Sequence edits to a helical minibinder against a bacterial cytoplasmic protein

The target was a cytoplasmic protein from bacteria, or possibly one domain of it. The site comprised a strand, the loop that follows it and one side of a helix. All structures and binding outcomes described here came from computational prediction, and none was tested experimentally.

Target sequence: MDTSNRTPTSKIALDSENLYREEIFTDVKVGSIRRLTPIKSDGSQDYTRKPIFIGQTQLVSPEGSMPLQCHIEAKNLKEALEKYPGAMNHALEMMFAKLEEMKREEESRIIVPGSTPSGKIVTS

Starting binder sequence: SEEYEEIEREFDEMEEEASRYAKHSDPKVRRYGKIVLEIIRRMRRYVRRLRAEGVPKREVVHKSRKFIANAEMLLDMLERAAEKAAQ

In silico complex, binder last:
Amino acid sequence: MDTSNRTPTSKIALDSENLYREEIFTDVKVGSIRRLTPIKSDGSQDYTRKPIFIGQTQLVSPEGSMPLQCHIEAKNLKEALEKYPGAMNHALEMMFAKLEEMKREEESRIIVPGSTPSGKIVTS
Amino acid sequence: SEEYEEIEREFDEMEEEASRYAKHSDPKVRRYGKIVLEIIRRMRRYVRRLRAEGVPKREVVHKSRKFIANAEMLLDMLERAAEKAAQ
């Protein structure tokens, strides 16, 4: 095992043994599925590695665009399409949980007059 | 204009739907419904602000359609969550 992964980033090189052909399948409205098909360095398909499917969509909000993506465990595009709604719902639930957590943290920063210092008091 | 009136009607409908989920018997659906309702209201306020600032109608309508599409996706998620809760 080579532990020299700390090589400087002054030279950028693709890993020729970890190449994929990327295809994007979109309905132009809801989102897309990316299919990463493993290939050998000569461009031929590498049947020793499994394809990767990633579902993507984008939420546009007043705060800006939020990309959402989720890995889809599938053997082919048809199965990935069937699983896409569930994968996007999972990604949305994770985003909602994170937004809810951030809201609680922001609300907990309010220091009530006379309250005990269970939180950090910086100016004191 | 007729496009702005249509957009307002769509926001009315989406807020009503999200409000029903925000009062849902299932705790998870209720919690997410409140978040979605807040998001829709923020989208609506933003669109109204763009109109008040004199942003060209085409740009306001375009932004509104994107917001509405996103809100419909969020409401679809709530519907599926409510169906799952009902078993």
């Amino acid at each position: 095992m080579d532990t020299s992964n700390r090589t400087p980033t002054s030279k950028i090189a693709l890993d020729s043994e970890n190449l994929y052909r990327e295809e994007i399948f979109t309905d132009v409205k809801v989102g897309s599925i990316r299919r990463l098909t493993p290939i050998k360095s000569d461009g031929s398909q590498d049947y020793t590695r499994k394809p990767i499917f990633i579902g993507q969509t984008q939420l546009v909000s007043p705060e800006g665009s939020m990309p959402l993506q989720c890995h889809i465990e599938a053997k082919n595009l048809k199965e990935a399409l069937e699983k896409y709604p569930g994968a996007m719902n999972h990604a949305l639930e994770m985003m909602f949980a994170k937004l809810e957590e951030m809201k609680r943290e922001e609300e907990s920063r309010i220091i009530v007059p006379g309250s005990t210092p269970s939180g950090k008091i910086v100016t004191s | 204009s007729e496009e702005y009136e249509e957009i307002e009607r769509e926001f009315d409908e989406m807020e009503e739907e999200a409000s029903r989920y925000a009062k849902h018997s299932d705790p998870k659906v209720r919690r997410y419904g409140k978040i979605v309702l807040e998001i829709i209201r923020r989208m609506r306020r933003y669109v109204r602000r763009l109109r008040a600032e004199g942003v060209p109608k085409r740009e306001v309508v375009h932004k509104s359609r994107k917001f509405i599409a996103n809100a419909e996706m969020l409401l679809d998620m709530l519907e599926r969550a409510a169906e799952k809760a009902a078993q």

On the target, the strand ran from Thr57 to Ser61, the loop included Pro62 and Glu63, and the helical part extended from Asn89 to Lys103. The starting binder, 87 residues long, could not be placed on the target with confidence. Each variant was built on the best design so far, called the working design, and compared with it.

The first variant, N70T in the binder's third helix, gave a large increase in predicted affinity. Whereas the design with Asn70 had no reliable placement, Thr70 packed against target Leu59 and Val60 and formed a hydrogen bond to the Val60 backbone. Threonine carries a hydroxyl and a methyl group on a short, branched side chain. That combination probably suited a strand that presents polar backbone atoms beside nonpolar side chains. N70T was carried forward.

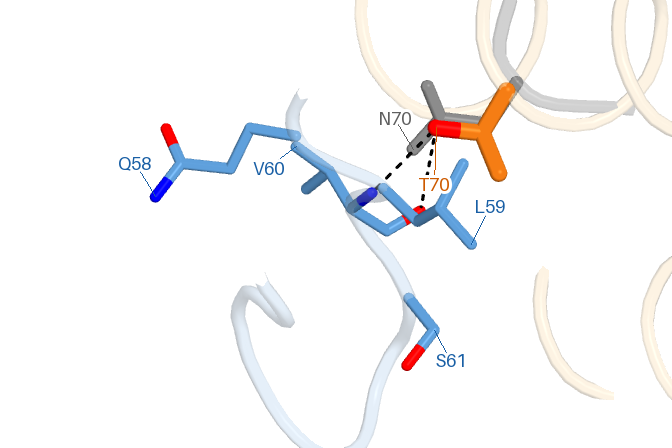
N70T beside target Gln58, Leu59, Val60 and Ser61, with the old side chain in gray, the new one in orange and target residues in blue. These views use one predicted model apiece and draw its polar contacts as dashes; the text counts only contacts that most of the models share.

With M73A, also in the third helix, predicted affinity decreased. Binder Met73 had rested on target Thr57, while Ala73 only grazed Asn89 and Leu92. The short methyl side chain apparently gave up a contact with the strand that was useful in this background. The working design kept Met73.

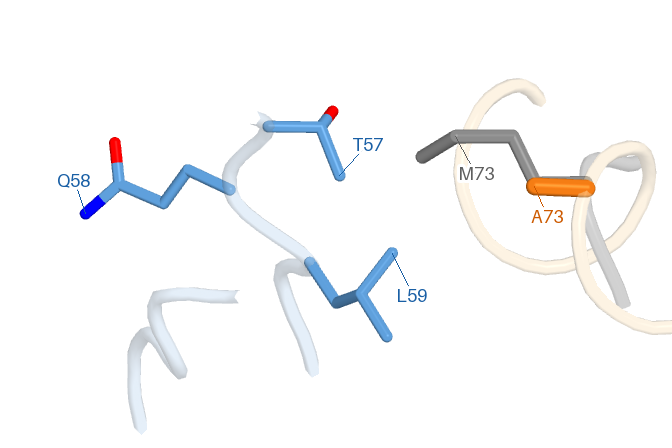
M73A with target Thr57, Gln58 and Leu59.

Combining K28E in the second helix with F67R in the third lowered predicted affinity sharply. Binder Lys28 had been in marginal contact with target Glu93, and Phe67 had lain against Val60, Ser61 and Pro62. The variant had no dependable binding pose. A glutamate near Glu93 could be repelled, and an arginine could be poorly accommodated on the largely nonpolar patch, but the two effects were not separated. Neither edit was retained.

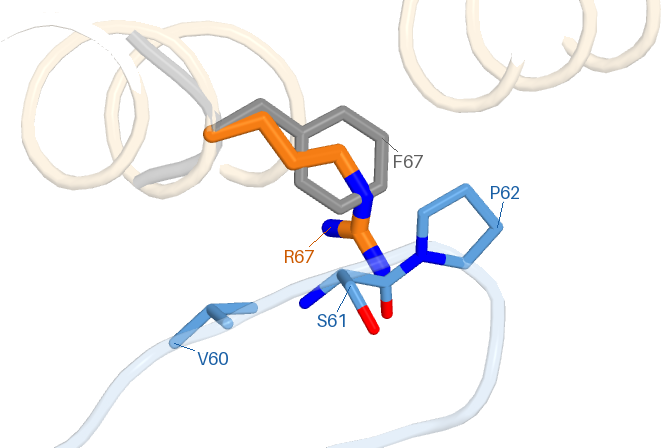
F67R near target Val60, Ser61 and Pro62, with the variant overlaid on the earlier design's pose.

Predicted affinity increased with L74Y in the third helix. Binder Leu74 had contacted only target Phe96, whereas Tyr74 reached Leu59, Leu92 and Met95 as well. The larger aromatic side chain thus spanned nonpolar residues from both the strand and the helix of the target, and probably filled the space between them more completely. L74Y joined N70T in the working design.

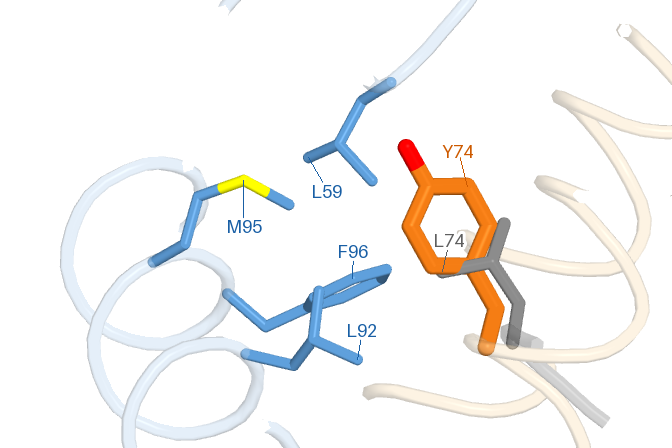
L74Y among target Leu59, Leu92, Met95 and Phe96.

The pair I35M and K84R raised predicted affinity. In the binder's second helix, Ile35 had packed on target Phe96, and the longer, more flexible Met35 extended that contact to Leu99 and Glu100. Nearby, binder Ile39 also came to rest on Phe96. In the third helix, Lys84 had only brushed target Glu93, while Arg84 formed a salt bridge with it. Broader packing and better charge pairing were both plausible contributors, and this variant could not distinguish them. Both edits were adopted.

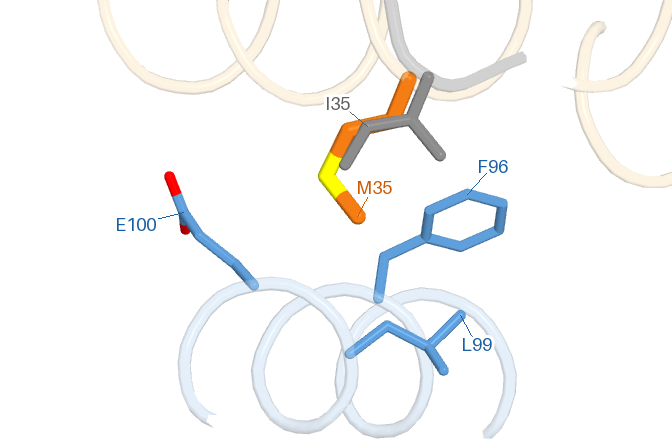
I35M with target Phe96, Leu99 and Glu100.

F67V left predicted affinity essentially unchanged. Binder Val67 kept the contacts that phenylalanine had made with target Val60 and Ser61 but no longer reached Pro62. A smaller nonpolar side chain therefore appeared sufficient, and the ring's contact with the proline seemed to add little. Phe67 remained in the working design.

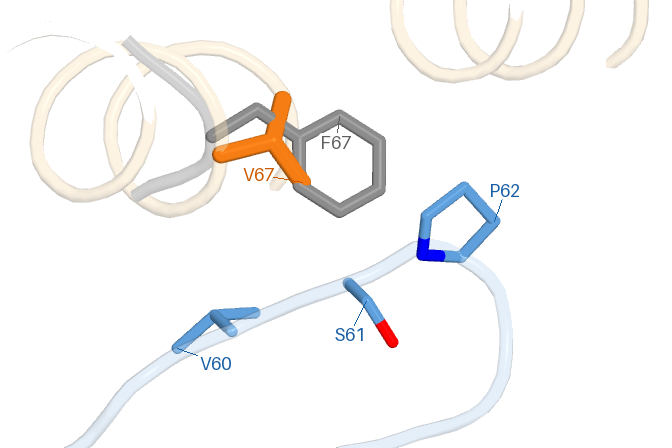
F67V beside target Val60, Ser61 and Pro62.

A variant carrying F67K and Y74V showed a large decrease in predicted affinity. Binder Phe67 had covered target Val60, Ser61 and Pro62, and Tyr74 had contacted Leu59, Leu92, Met95 and Phe96. After the edits, the binder could no longer be positioned reliably. Valine was probably too short to replace tyrosine among those nonpolar residues, and lysine brought a charge to position 67, as arginine had earlier. Either edit or both could have been responsible, and both were discarded.

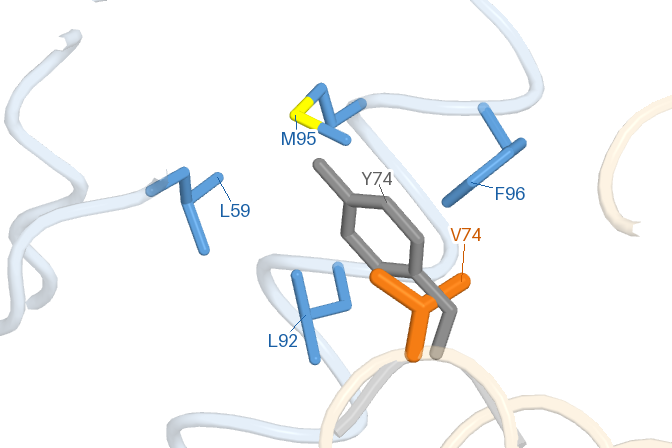
Y74V near target Leu59, Leu92, Met95 and Phe96, with the variant overlaid on the earlier design's pose.

M77S, in the third helix, caused predicted affinity to fall steeply. Binder Met77 had packed against Leu92, Glu93 and Phe96 on the target helix. In the variant the binder shifted, leaving Ser77 in faint contact with target Pro67 and Gln69. The second helix also lost contacts, namely the salt bridge from binder Lys28 to Glu93 and the packing of Tyr32 on Ala97 and Met35 on Leu99. These distant losses suggested that the long nonpolar methionine helped hold the whole binder in place, which a small polar serine could not do. Met77 was kept.

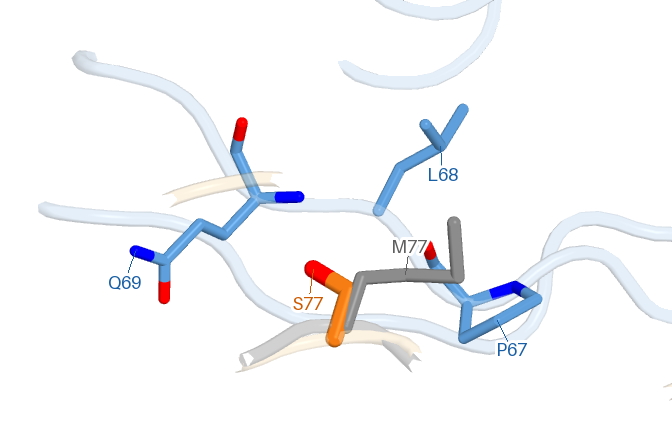
M77S with target Pro67, Leu68 and Gln69, with the old binder overlaid on the new pose.

Together, R65Y and R84K made little difference to predicted affinity. Binder position 65, in the third helix, had no consistent target contact as either arginine or tyrosine. Returning position 84 to lysine reduced the salt bridge with target Glu93 to a slight touch, and the bridge between binder Glu38 and target Lys103 was also lost. Neither bridge appeared essential. This hinted that Met35 had mattered more than Arg84 in the earlier gain, although the accompanying R65Y left that uncertain. The working design was not altered.

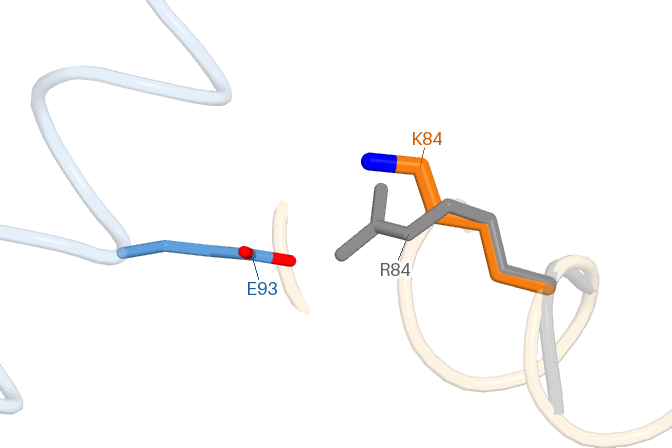
R84K beside target Glu93.

Predicted affinity was about the same after E83K, a charge reversal in the third helix. Neither Glu83 nor Lys83 of the binder engaged the target steadily. Elsewhere, the backbone of binder Met77 gained a hydrogen bond to target Asn89, and Arg80 packed against the same residue. These added contacts brought no evident benefit, and the edit was not taken forward.

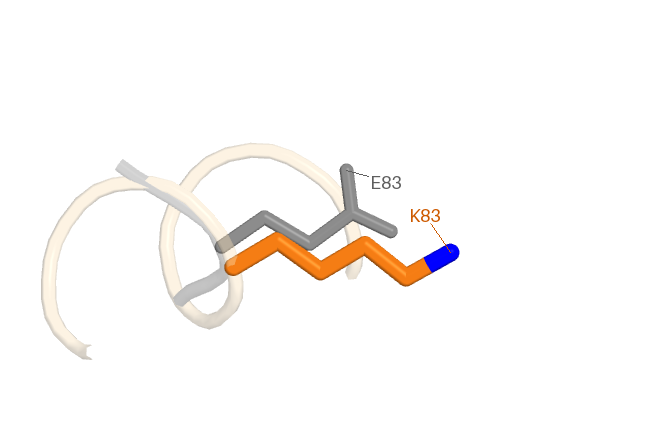
E83K, with no target residue close enough to be drawn.

S64A combined with T70N markedly decreased predicted affinity. Binder position 64, in the third helix, made no lasting target contact before or after the edit. The restored Asn70 still touched target Leu59 and still hydrogen bonded to the Val60 backbone, but it lacked threonine's packing on Val60. Binder Met73 also lost contact with Leu59, and Tyr74 with Met95. Given the effect of N70T alone, the reversion was the likelier cause, which implied that threonine's shape and nonpolar contact mattered beyond the hydrogen bond. Both edits were rejected.

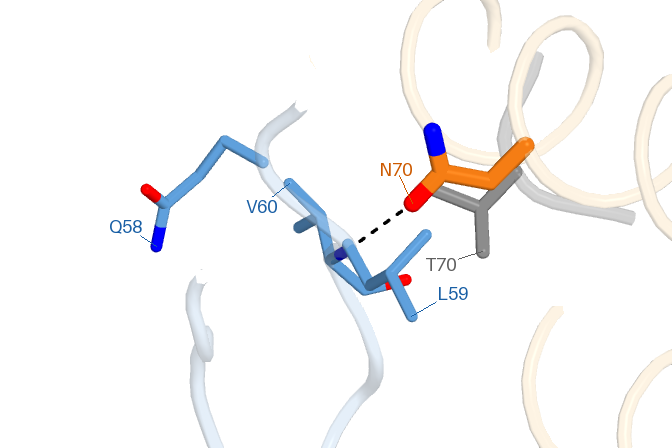
T70N with target Gln58, Leu59 and Val60.

The conservative edit D76E, in the third helix, had no appreciable effect on predicted affinity. Binder Asp76 had formed a hydrogen bond with target Asn89, whereas Glu76, longer by one methylene group, made only glancing contact. The bond probably contributed little, as is common for polar contacts that compete with water. Asp76 stayed in the working design.

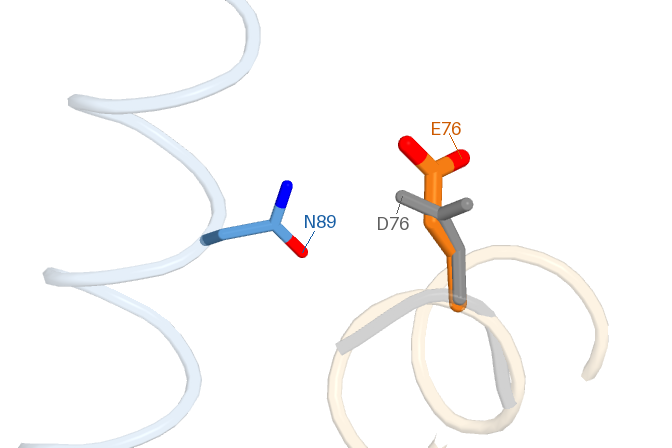
D76E beside target Asn89.

A large drop in predicted affinity followed R42Y in the second helix. Binder Arg42 had formed a salt bridge with Glu63 in the target loop, and with Tyr42 no trustworthy pose was obtained. Tyrosine removed the positive charge and put a rigid ring in place of a flexible chain. The lost charge pair was a likely explanation, though a poor fit of the ring could not be excluded. Arg42 was retained.

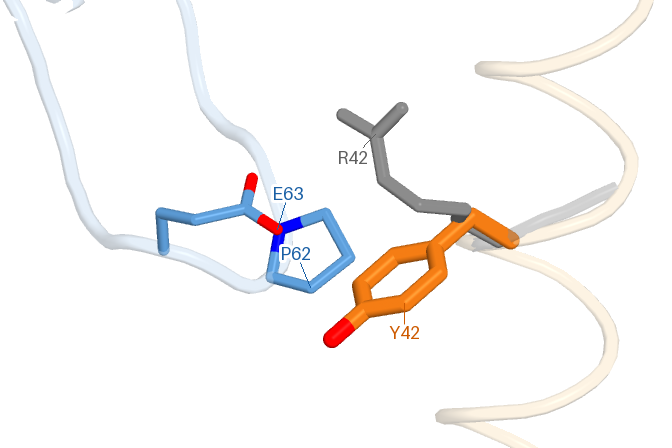
R42Y near target Pro62 and Glu63, with the variant overlaid on the earlier design's pose.

At the adjacent position, M43F produced no clear change in predicted affinity. Binder Met43 had packed on target Pro62, and Phe43 contacted Ser61 in addition, while the salt bridge from binder Glu38 to target Lys103 disappeared. The loop seemed to accept either bulky nonpolar residue, with no net advantage for the ring. The edit was not adopted.

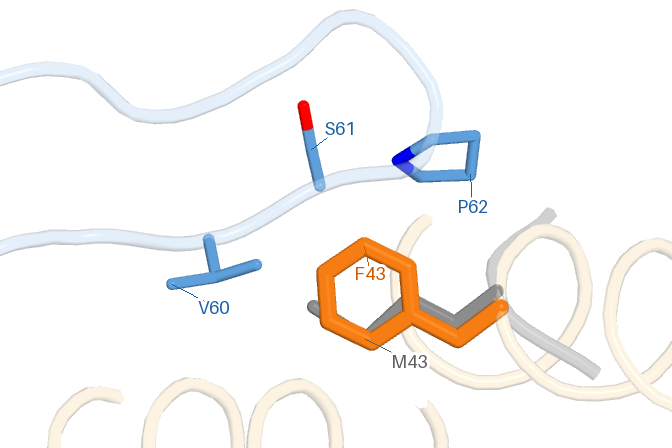
M43F with target Val60, Ser61 and Pro62.

When M73A was paired with R80S, both in the third helix, predicted affinity held roughly steady. Binder Met73 had lain on target Thr57 and Leu59, and Ala73 again only skimmed Asn89 and Leu92. Ser80 packed on Asn89, which Arg80 had scarcely reached. Binder Glu38 lost its salt bridge to Lys103, and Asp76 its hydrogen bond to Asn89. M73A alone had been unfavorable earlier, so either Ser80 compensated or the edits adopted since then had made Met73 less important. The contacts did not settle which, and the working design stood.

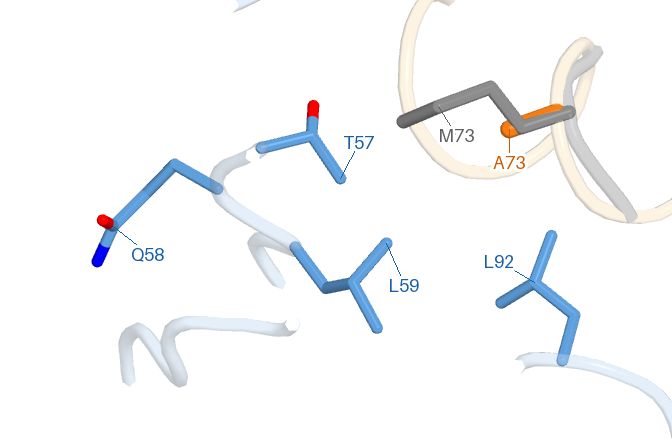
M73A with target Thr57, Gln58, Leu59 and Leu92.

F67H gave a predicted affinity comparable to that of the working design. Like phenylalanine, binder His67 packed on target Val60 and Ser61, and it added a hydrogen bond to the Ser61 backbone while losing contact with Pro62. Binder Met43 also left Pro62, and Met73 left Leu59. The new bond may have offset the lost packing, or neither may have mattered much, consistent with the tolerance for valine here. The edit was not kept.

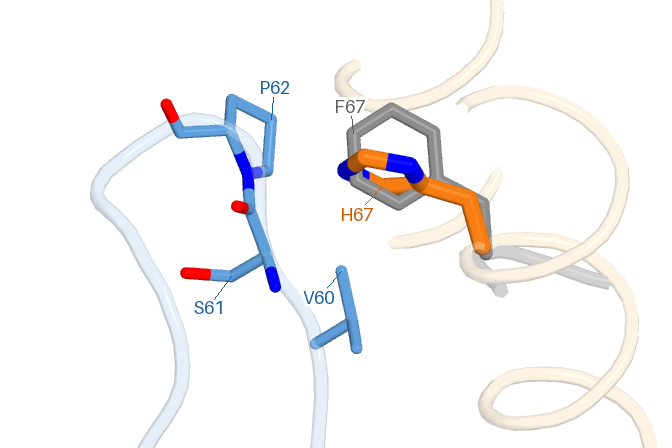
F67H beside target Val60, Ser61 and Pro62.

The best design overall carried I35M, N70T, L74Y and K84R. Its predicted affinity was far higher than that of the starting binder, and its interface, formed by the second and third helices, was modelled with confidence.

Final binder sequence: SEEYEEIEREFDEMEEEASRYAKHSDPKVRRYGKMVLEIIRRMRRYVRRLRAEGVPKREVVHKSRKFIATAEMYLDMLERAAERAAQ

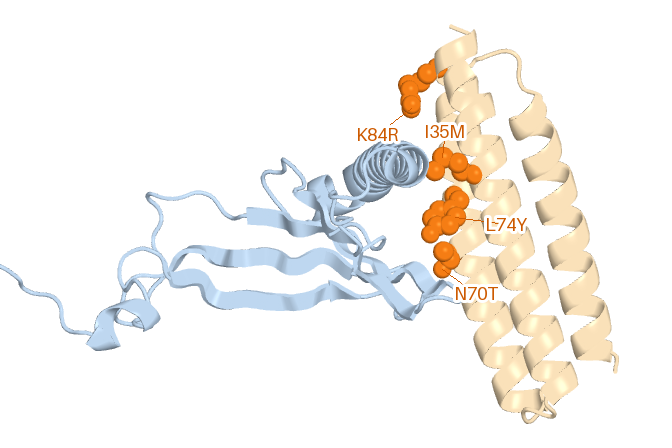
The whole final complex, with the target in pale blue, the binder in pale orange and side chains that differ from the start as orange spheres.

Overall, the predictions favored a binder that gripped the target strand and covered the neighboring nonpolar face of the helix. At binder position 70 they favored threonine, which both packed on Leu59 and Val60 and hydrogen bonded to the strand backbone. Position 74 did best with a large aromatic residue reaching Leu59, Leu92, Met95 and Phe96, and position 77 with a long nonpolar residue against Leu92 and Phe96. Methionine at 35, introduced only alongside Arg84, extended coverage toward Leu99. Among charge pairs, binder Arg42 opposite target Glu63 had the strongest support, while the bridges from Arg84 to Glu93 and Glu38 to Lys103 appeared dispensable.

Position 67 accepted phenylalanine, valine or histidine, positions 43, 76 and 83 tolerated the substitutions tried, and the value of Met73 depended on context. The predictions argued against a small polar residue at 77, tyrosine at 42 and asparagine at 70. On the weaker evidence of paired edits, they also argued against valine at 74, lysine or arginine at 67, and an acidic residue at 28 facing target Glu93.